Biochemist: The target is an ACT domain-containing protein from Anaerococcus murdochii.

Target sequence: MDKNPIVGMSDVGEFTSFKITEYLMNRKVGYIKNVLDIFQYMHIPVEHIPTSIDSISILVRSEYLEDSSKKSSIVNAINNSFDLDELVVRDFLKSIAIVGEGLKDQMTTALYIISDVLNQNQIKIEYIIQGASNNSLFILINKKDEKLCLKSLYKAIYEDKVLDK

Starting nanobody, numbered sequentially along the chain: QVQLQESGGGLVQPGGSLRLSCAASGSDFYIIVSGWYRQVPGKERELVATIEDDGNPYFADSARGRFTISRGNAKNTVYLQMNNLKPEDTAVYYCWSFIYTGEYRLTWGQGTQVTVSS

Computed backbone of the complex, before any changes:
């Protein structure tokens, strides 16, 4: 019998996202560096940086923003440094890490099952990030859905064993 | 969606005064910080002043001592009082607000022209 590729699933932290949109961003040399310079000067570690053609999201652990003025300071710096079209900041993102060496070969099957479970429970995926080592998957959801998300995934994977062939 | 409506721009002589207003409208929102930028065509935008939701202001060096920033009683209107205006204050002034409605969003007005000329 094939092994379940997932070794563990857990909440790995609470995140705030800064989503910056600017027309033709992907054609501007150094844009990402200039955004990251702001977080460097604010002494805030950046954990995930999903990008698209005209936008970038900077994901940071919310614990680094507990000073009430930090969020405003970052927003001021971004607004002053770029001719941006949109800046949206979202709190209350929970990162669910799904890990296992088997994911290197079975990521597509795992994603199918995880997506099906979350869809059946009406849980919106806010970000999805395949870890650079290819043995992890990070799913960011609203904090309100965390308990249902973990419960539903544990039931499907460990109780119902839907990944065991 | 929250919308910002600017007013109060115009033509004024050197040494004169203007008061800019920025009114926010919409449902179920809270303003975290508001401010004013100005821009001369072909140049980068310049921050002028900000005001936090607790009333704490910040001013750029070019504005300090001549400008004041305040929030209206309902806290949905921001005012920029500009005194002792100089020709170098000529620009389009944009209000902006960082606003919470379930997520935080930066919103800008359409701009109002201030011209300081004899």

Structural biologist: Every structure and binding outcome here is computed, with no experimental measurement behind it.

Biochemist: Glu103→Ile, in the binder's CDR3, would impair recognition of the target. True?

Structural biologist: True, recognition is predicted to suffer. Glu103 rests against the target's Val88 and forms a salt bridge with its Arg90, both on a strand. The variant has no reliable docked structure. Isoleucine keeps a greasy surface but cannot pair with arginine, so the lost charge is a plausible cause.

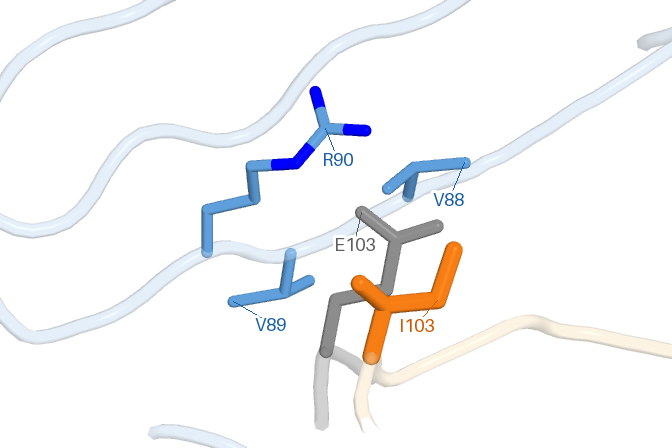
Glu103→Ile near Val88, Val89 and Arg90, with the old side chain gray, the new one orange and target residues blue. Dashes in these pictures mark polar contacts in a single prediction; the discussion ignores those that don't recur across predictions.

Biochemist: What's Tyr104→Thr, next door, likely to do to binding?

Structural biologist: Likely diminish it. The binder's Tyr104 lies against the target's Val89, and their backbones share a hydrogen bond. With threonine, the complex cannot be modelled with confidence. Threonine could make the same backbone bond, which suggests that the large ring matters too.

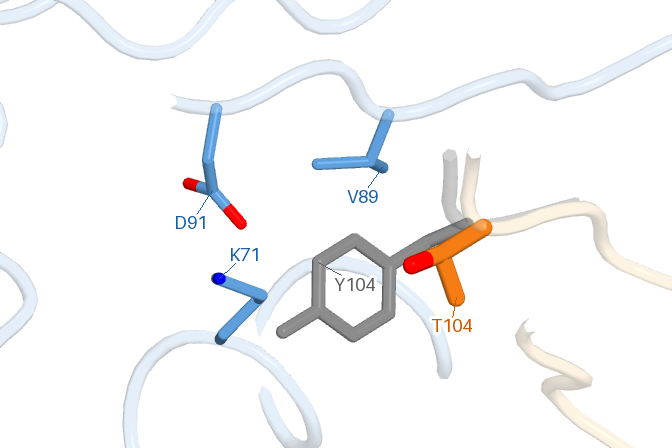
Tyr104→Thr with target residues Lys71, Val89 and Asp91.

Biochemist: True or false: Leu106→Tyr, also in CDR3, would boost the binder's affinity.

Structural biologist: False; predicted affinity drops sharply. Leu106 nestles among the target's helix residues Val75 and Asn79 and its strand residue Leu87, with a backbone hydrogen bond to Leu87. The variant finds no convincing placement. A long, rigid ring with a polar tip probably doesn't fit that space between helix and strand.

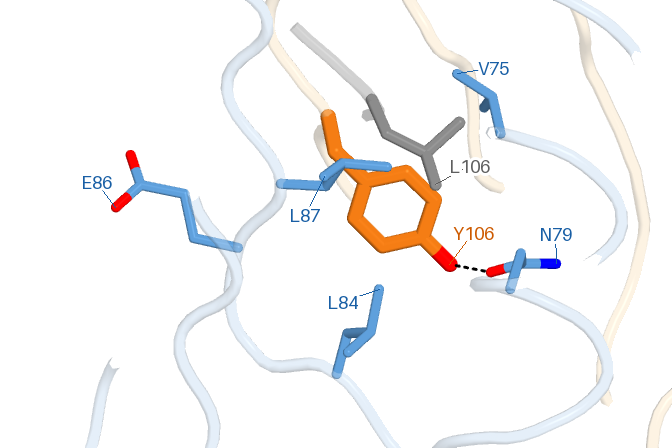
Leu106→Tyr with target residues Val75, Asn79, Leu84, Glu86 and Leu87.

Biochemist: Tyr104→Leu would impair recognition. True?

Structural biologist: True, and the predicted loss is large. Again, no trustworthy binding mode replaces the one in which tyrosine holds the target's Val89. Both a small polar residue and an aliphatic one fall short here, so I infer that the flat ring or its hydroxyl supplies something beyond plain hydrophobicity.

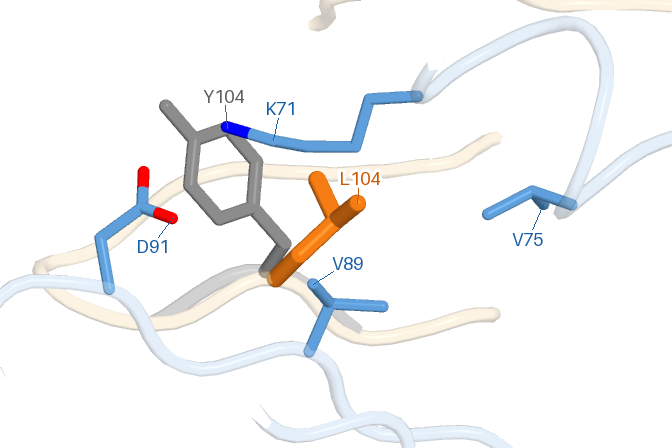
Tyr104→Leu, with the variant laid onto the earlier design's pose, near target residues Lys71, Val75, Val89 and Asp91.

Biochemist: What's Asp53→Glu, in CDR2, likely to do to binding?

Structural biologist: Likely enhance it, and this variant becomes the parent sequence. The mutation keeps the negative charge and lengthens the side chain by one methylene. Neither residue makes a lasting contact with the target, so the contacts don't explain the gain.

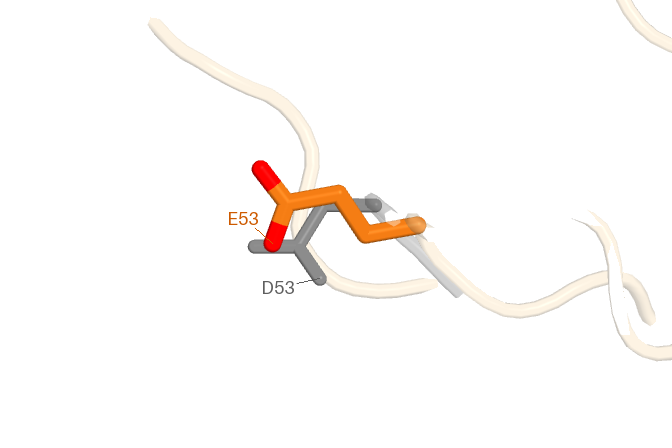
Asp53→Glu, with no target residue close enough to draw.

Biochemist: True or false: Val33→Leu, in CDR1, would boost affinity.

Structural biologist: True, predicted affinity goes up. The binder's Val33 only grazes Ser72 on the target's helix, whereas leucine settles against it. Leucine reaches one carbon farther, which probably closes a small gap without crowding the helix. Leu33 joins Glu53 in the parent sequence.

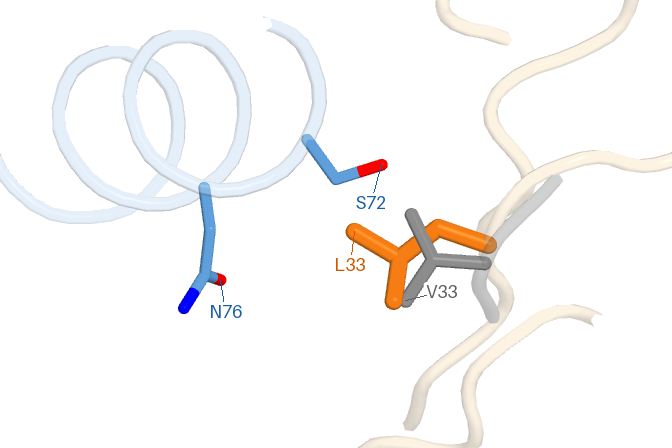
Val33→Leu with target residues Ser72 and Asn76.

Biochemist: Asn56→Arg, in CDR2, would impair recognition. True?

Structural biologist: Not true; predicted recognition stays about steady. Asparagine has no persistent partner on the target, and arginine finds none despite its length and positive charge. That is consistent with a position outside the interface. The parent sequence keeps Asn56.

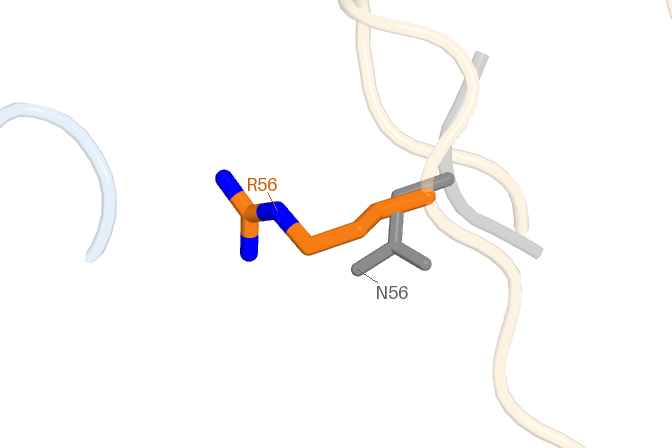
Asn56→Arg, with no target residue within drawing range.

Biochemist: What's Tyr30→Arg, in CDR1, likely to do to binding?

Structural biologist: Likely strengthen it, so Arg30 enters the parent sequence alongside Leu33 and Glu53. Neither the tyrosine nor the arginine holds on to the target. Elsewhere, the binder's Phe98 regains a contact with the target's Lys71 that the starting design also has. An indirect effect on the loops is possible, but the contacts don't establish one.

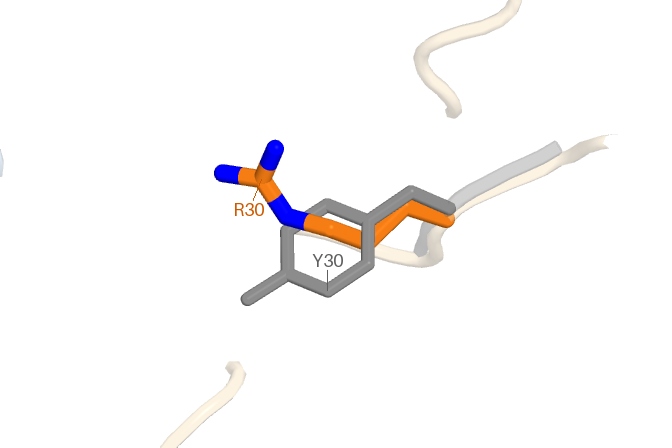
Tyr30→Arg, with no target residue near enough to show.

Biochemist: True or false: Glu52→Phe, in CDR2, would boost affinity.

Structural biologist: False; computed affinity goes down. Glu52 has no regular target contact, while phenylalanine presses against Ser72 and Asn76 on the helix. The binder's Leu47 also gains contact with the target's Asn80, and its Thr50 touches and hydrogen-bonds to Asn76.

But the binder's Trp96 loses Asn76, Leu106 loses Val75, and Trp108 loses its hydrogen bond to Asn79. The ring seems to shift the binder along the helix, trading central contacts for less useful ones. Glu52 stays.

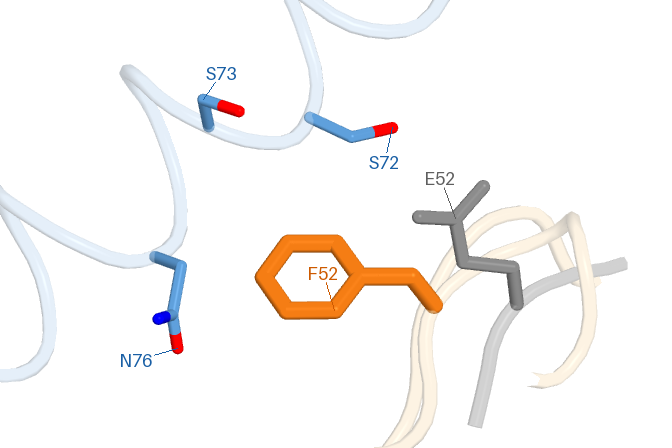
Glu52→Phe with target residues Ser72, Ser73 and Asn76.

Biochemist: Leu106→Phe would impair recognition. True?

Structural biologist: True, recognition is predicted to be badly impaired. Leucine fits against the target's Val75, Asn79 and Leu87, but phenylalanine yields no dependable complex. It lacks tyrosine's hydroxyl and fares poorly all the same, which points to the ring's bulk and shape as the problem.

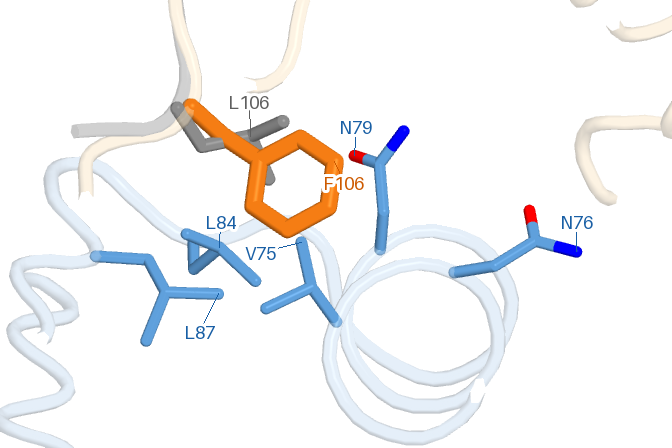
Leu106→Phe, with the variant laid onto the earlier design's pose, near target residues Val75, Asn76, Asn79, Leu84 and Leu87.

Biochemist: What's Ile31→Leu, in CDR1, likely to do to binding?

Structural biologist: Likely next to nothing. The mutation moves a branch point while preserving size and hydrophobicity, and neither side chain consistently reaches the target. The parent sequence retains Ile31.

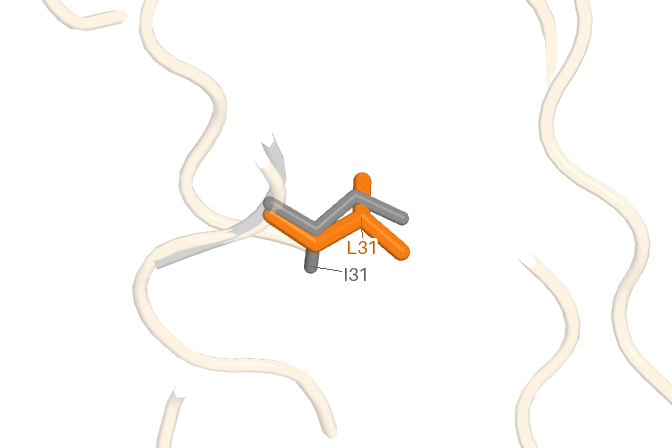
Ile31→Leu, with no target residue close enough to draw.

Biochemist: True or false: Ile32→Val, beside it, would boost affinity.

Structural biologist: False; predicted affinity stays about level. Both residues merely brush the target's Ser72, so removing one carbon presumably costs little. The binder's Glu103 adds some packing against the target's Arg90, with no clear benefit, and the mutation isn't carried forward.

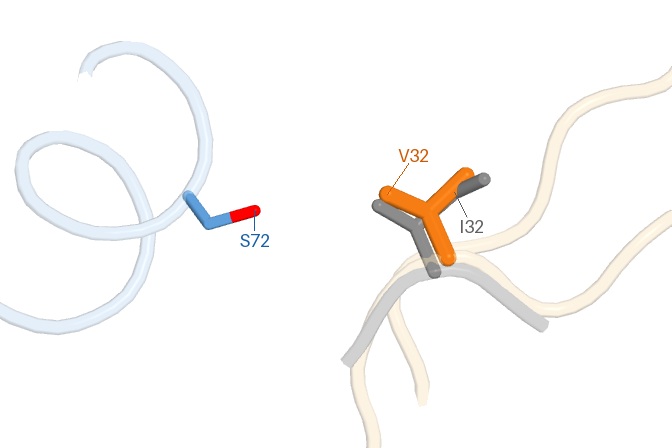
Ile32→Val with target residue Ser72.

Biochemist: Asp28→Asn, also in CDR1, would impair recognition. True?

Structural biologist: Not true; recognition is expected to hold roughly steady. This removes a negative charge at a position that has no stable target contact either way. The binder's Leu47 picks up the target's Asn80, but that brings no evident advantage. Asp28 remains.

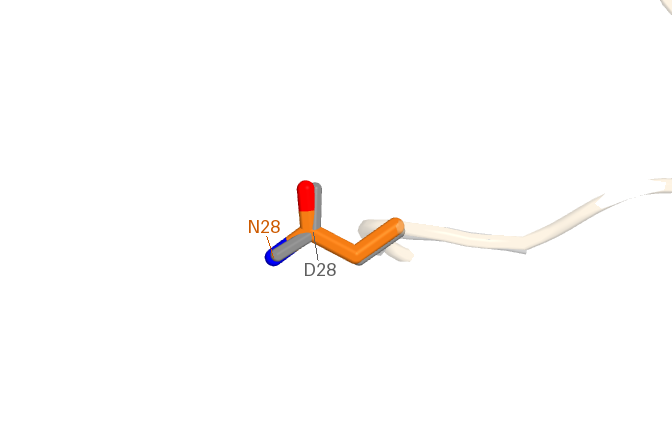
Asp28→Asn, with no target residue within drawing range.

Biochemist: What's Phe98→Gln, in CDR3, likely to do to binding?

Structural biologist: Likely diminish it greatly. The binder's Phe98 spans the target's helix and strand, touching Lys71, Val75 and Val89. The variant docks differently, with glutamine against the target's Val99 instead. Two valines and the hydrocarbon stem of a lysine suit an aromatic ring far better than a polar amide, so I suspect that Phe98 anchors the original arrangement.

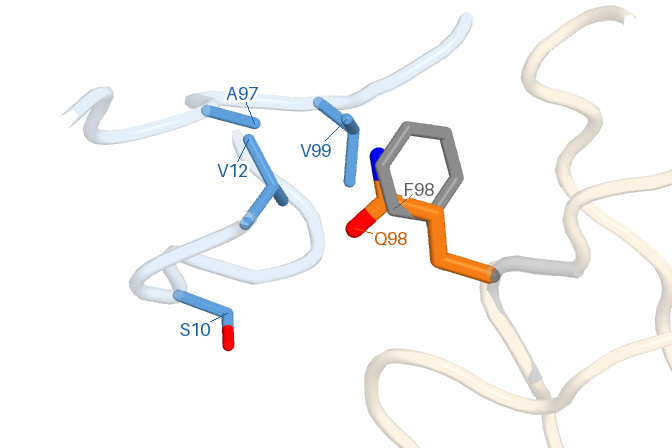
Phe98→Gln, with the old binder laid onto the new pose, near target residues Ser10, Val12, Ala97 and Val99.

Biochemist: True or false: Trp96→Glu, in the same loop, would boost affinity.

Structural biologist: False; predicted affinity falls steeply. Trp96 lays its broad ring against Asn76 on the target's helix, and the glutamate variant has no credible docked position. The mutation removes much of that surface and puts a charge in its place. It might also unsettle the binder's own loop, and this variant can't separate those effects.

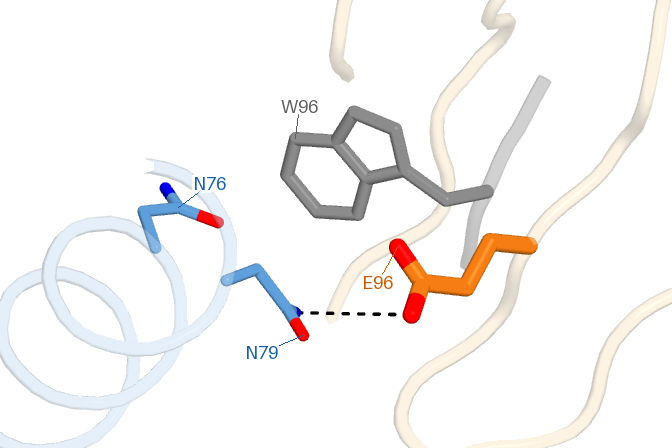
Trp96→Glu with target residues Asn76 and Asn79.

Biochemist: Leu33→Phe would impair recognition. True?

Structural biologist: True, the prediction is weaker recognition. Phenylalanine keeps leucine's contact with the target's Ser72 and extends to Asn76. However, the binder's Trp96 loses Asn76, and its framework Arg45 loses a salt bridge to the target's Asp83. Position 33 appears to have a preferred size: valine is a little short, leucine fits, and phenylalanine intrudes on Trp96's partner.

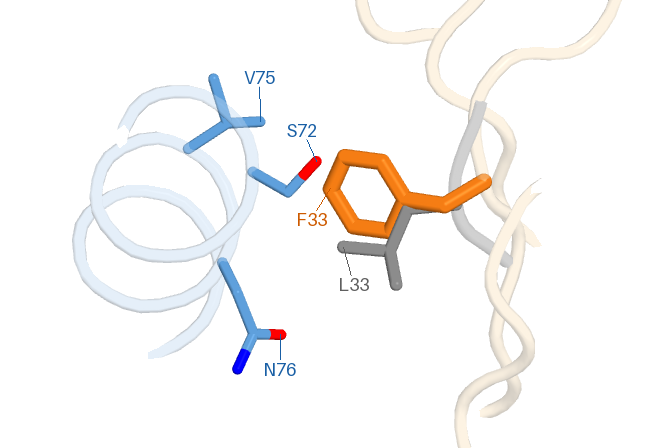
Leu33→Phe with target residues Ser72, Val75 and Asn76.

Biochemist: What's Leu106→Val likely to do to binding?

Structural biologist: Likely weaken it. Valine keeps the backbone hydrogen bond and packing with the target's Leu87, but no longer reaches Val75 or Asn79. The binder's Glu103 also loses Val88 and its salt bridge to Arg90. New contacts from the binder's Leu47 to Asn80 and Trp108 to Asn79 don't compensate. Valine seems too short to bridge strand and helix, though it costs less than either aromatic ring.

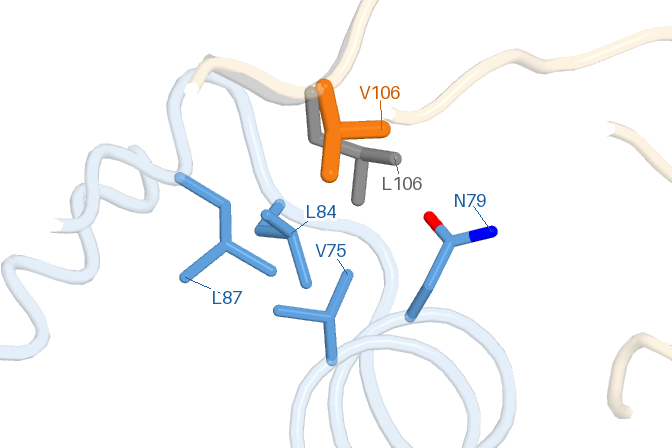
Leu106→Val with target residues Val75, Asn79, Leu84 and Leu87.

Biochemist: Which design comes out best overall?

Structural biologist: The one carrying Tyr30→Arg, Val33→Leu and Asp53→Glu. It is predicted to bind far better than the starting nanobody, although its modelled interface is only moderately confident.

Final sequence: QVQLQESGGGLVQPGGSLRLSCAASGSDFRIILSGWYRQVPGKERELVATIEEDGNPYFADSARGRFTISRGNAKNTVYLQMNNLKPEDTAVYYCWSFIYTGEYRLTWGQGTQVTVSS

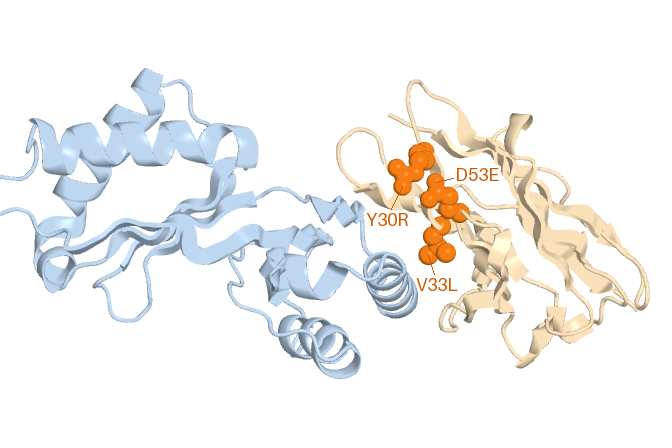
The final complex, with the target pale blue, the binder pale orange and side chains that differ from the start as orange spheres.

Biochemist: So what does this target want from a binder?

Structural biologist: The predictions favor a CDR3 that pairs with the target's strand while filling the space beside its helix. The binder's Tyr104 and Leu106 make backbone hydrogen bonds to Val89 and Leu87. Among the residues tried, the preferences are tyrosine at 104, a medium aliphatic side chain at 106, and aromatic rings at 96 and 98 against the target's Asn76 and its Lys71, Val75 and Val89 patch.

Complementary charges surround that core. The binder's Glu103 pairs with Arg90, Arg105 with Glu86, and Arg45 with Asp83, while its framework Trp108 hydrogen-bonds to Asn79 and covers Leu84 through Glu86. Of these four binder positions, only 103 is probed by a mutation. At the edge, leucine at 33 is favored against the target's Ser72. Arg30 and Glu53 help in the predictions without a clear structural reason.

The predictions argue against removing the charge at 103, replacing the rings at 96, 98 or 104, and putting an aromatic ring or a shorter side chain at 106. They also disfavor phenylalanine at 33 or 52, where added contact with the helix comes at the expense of contacts already in place.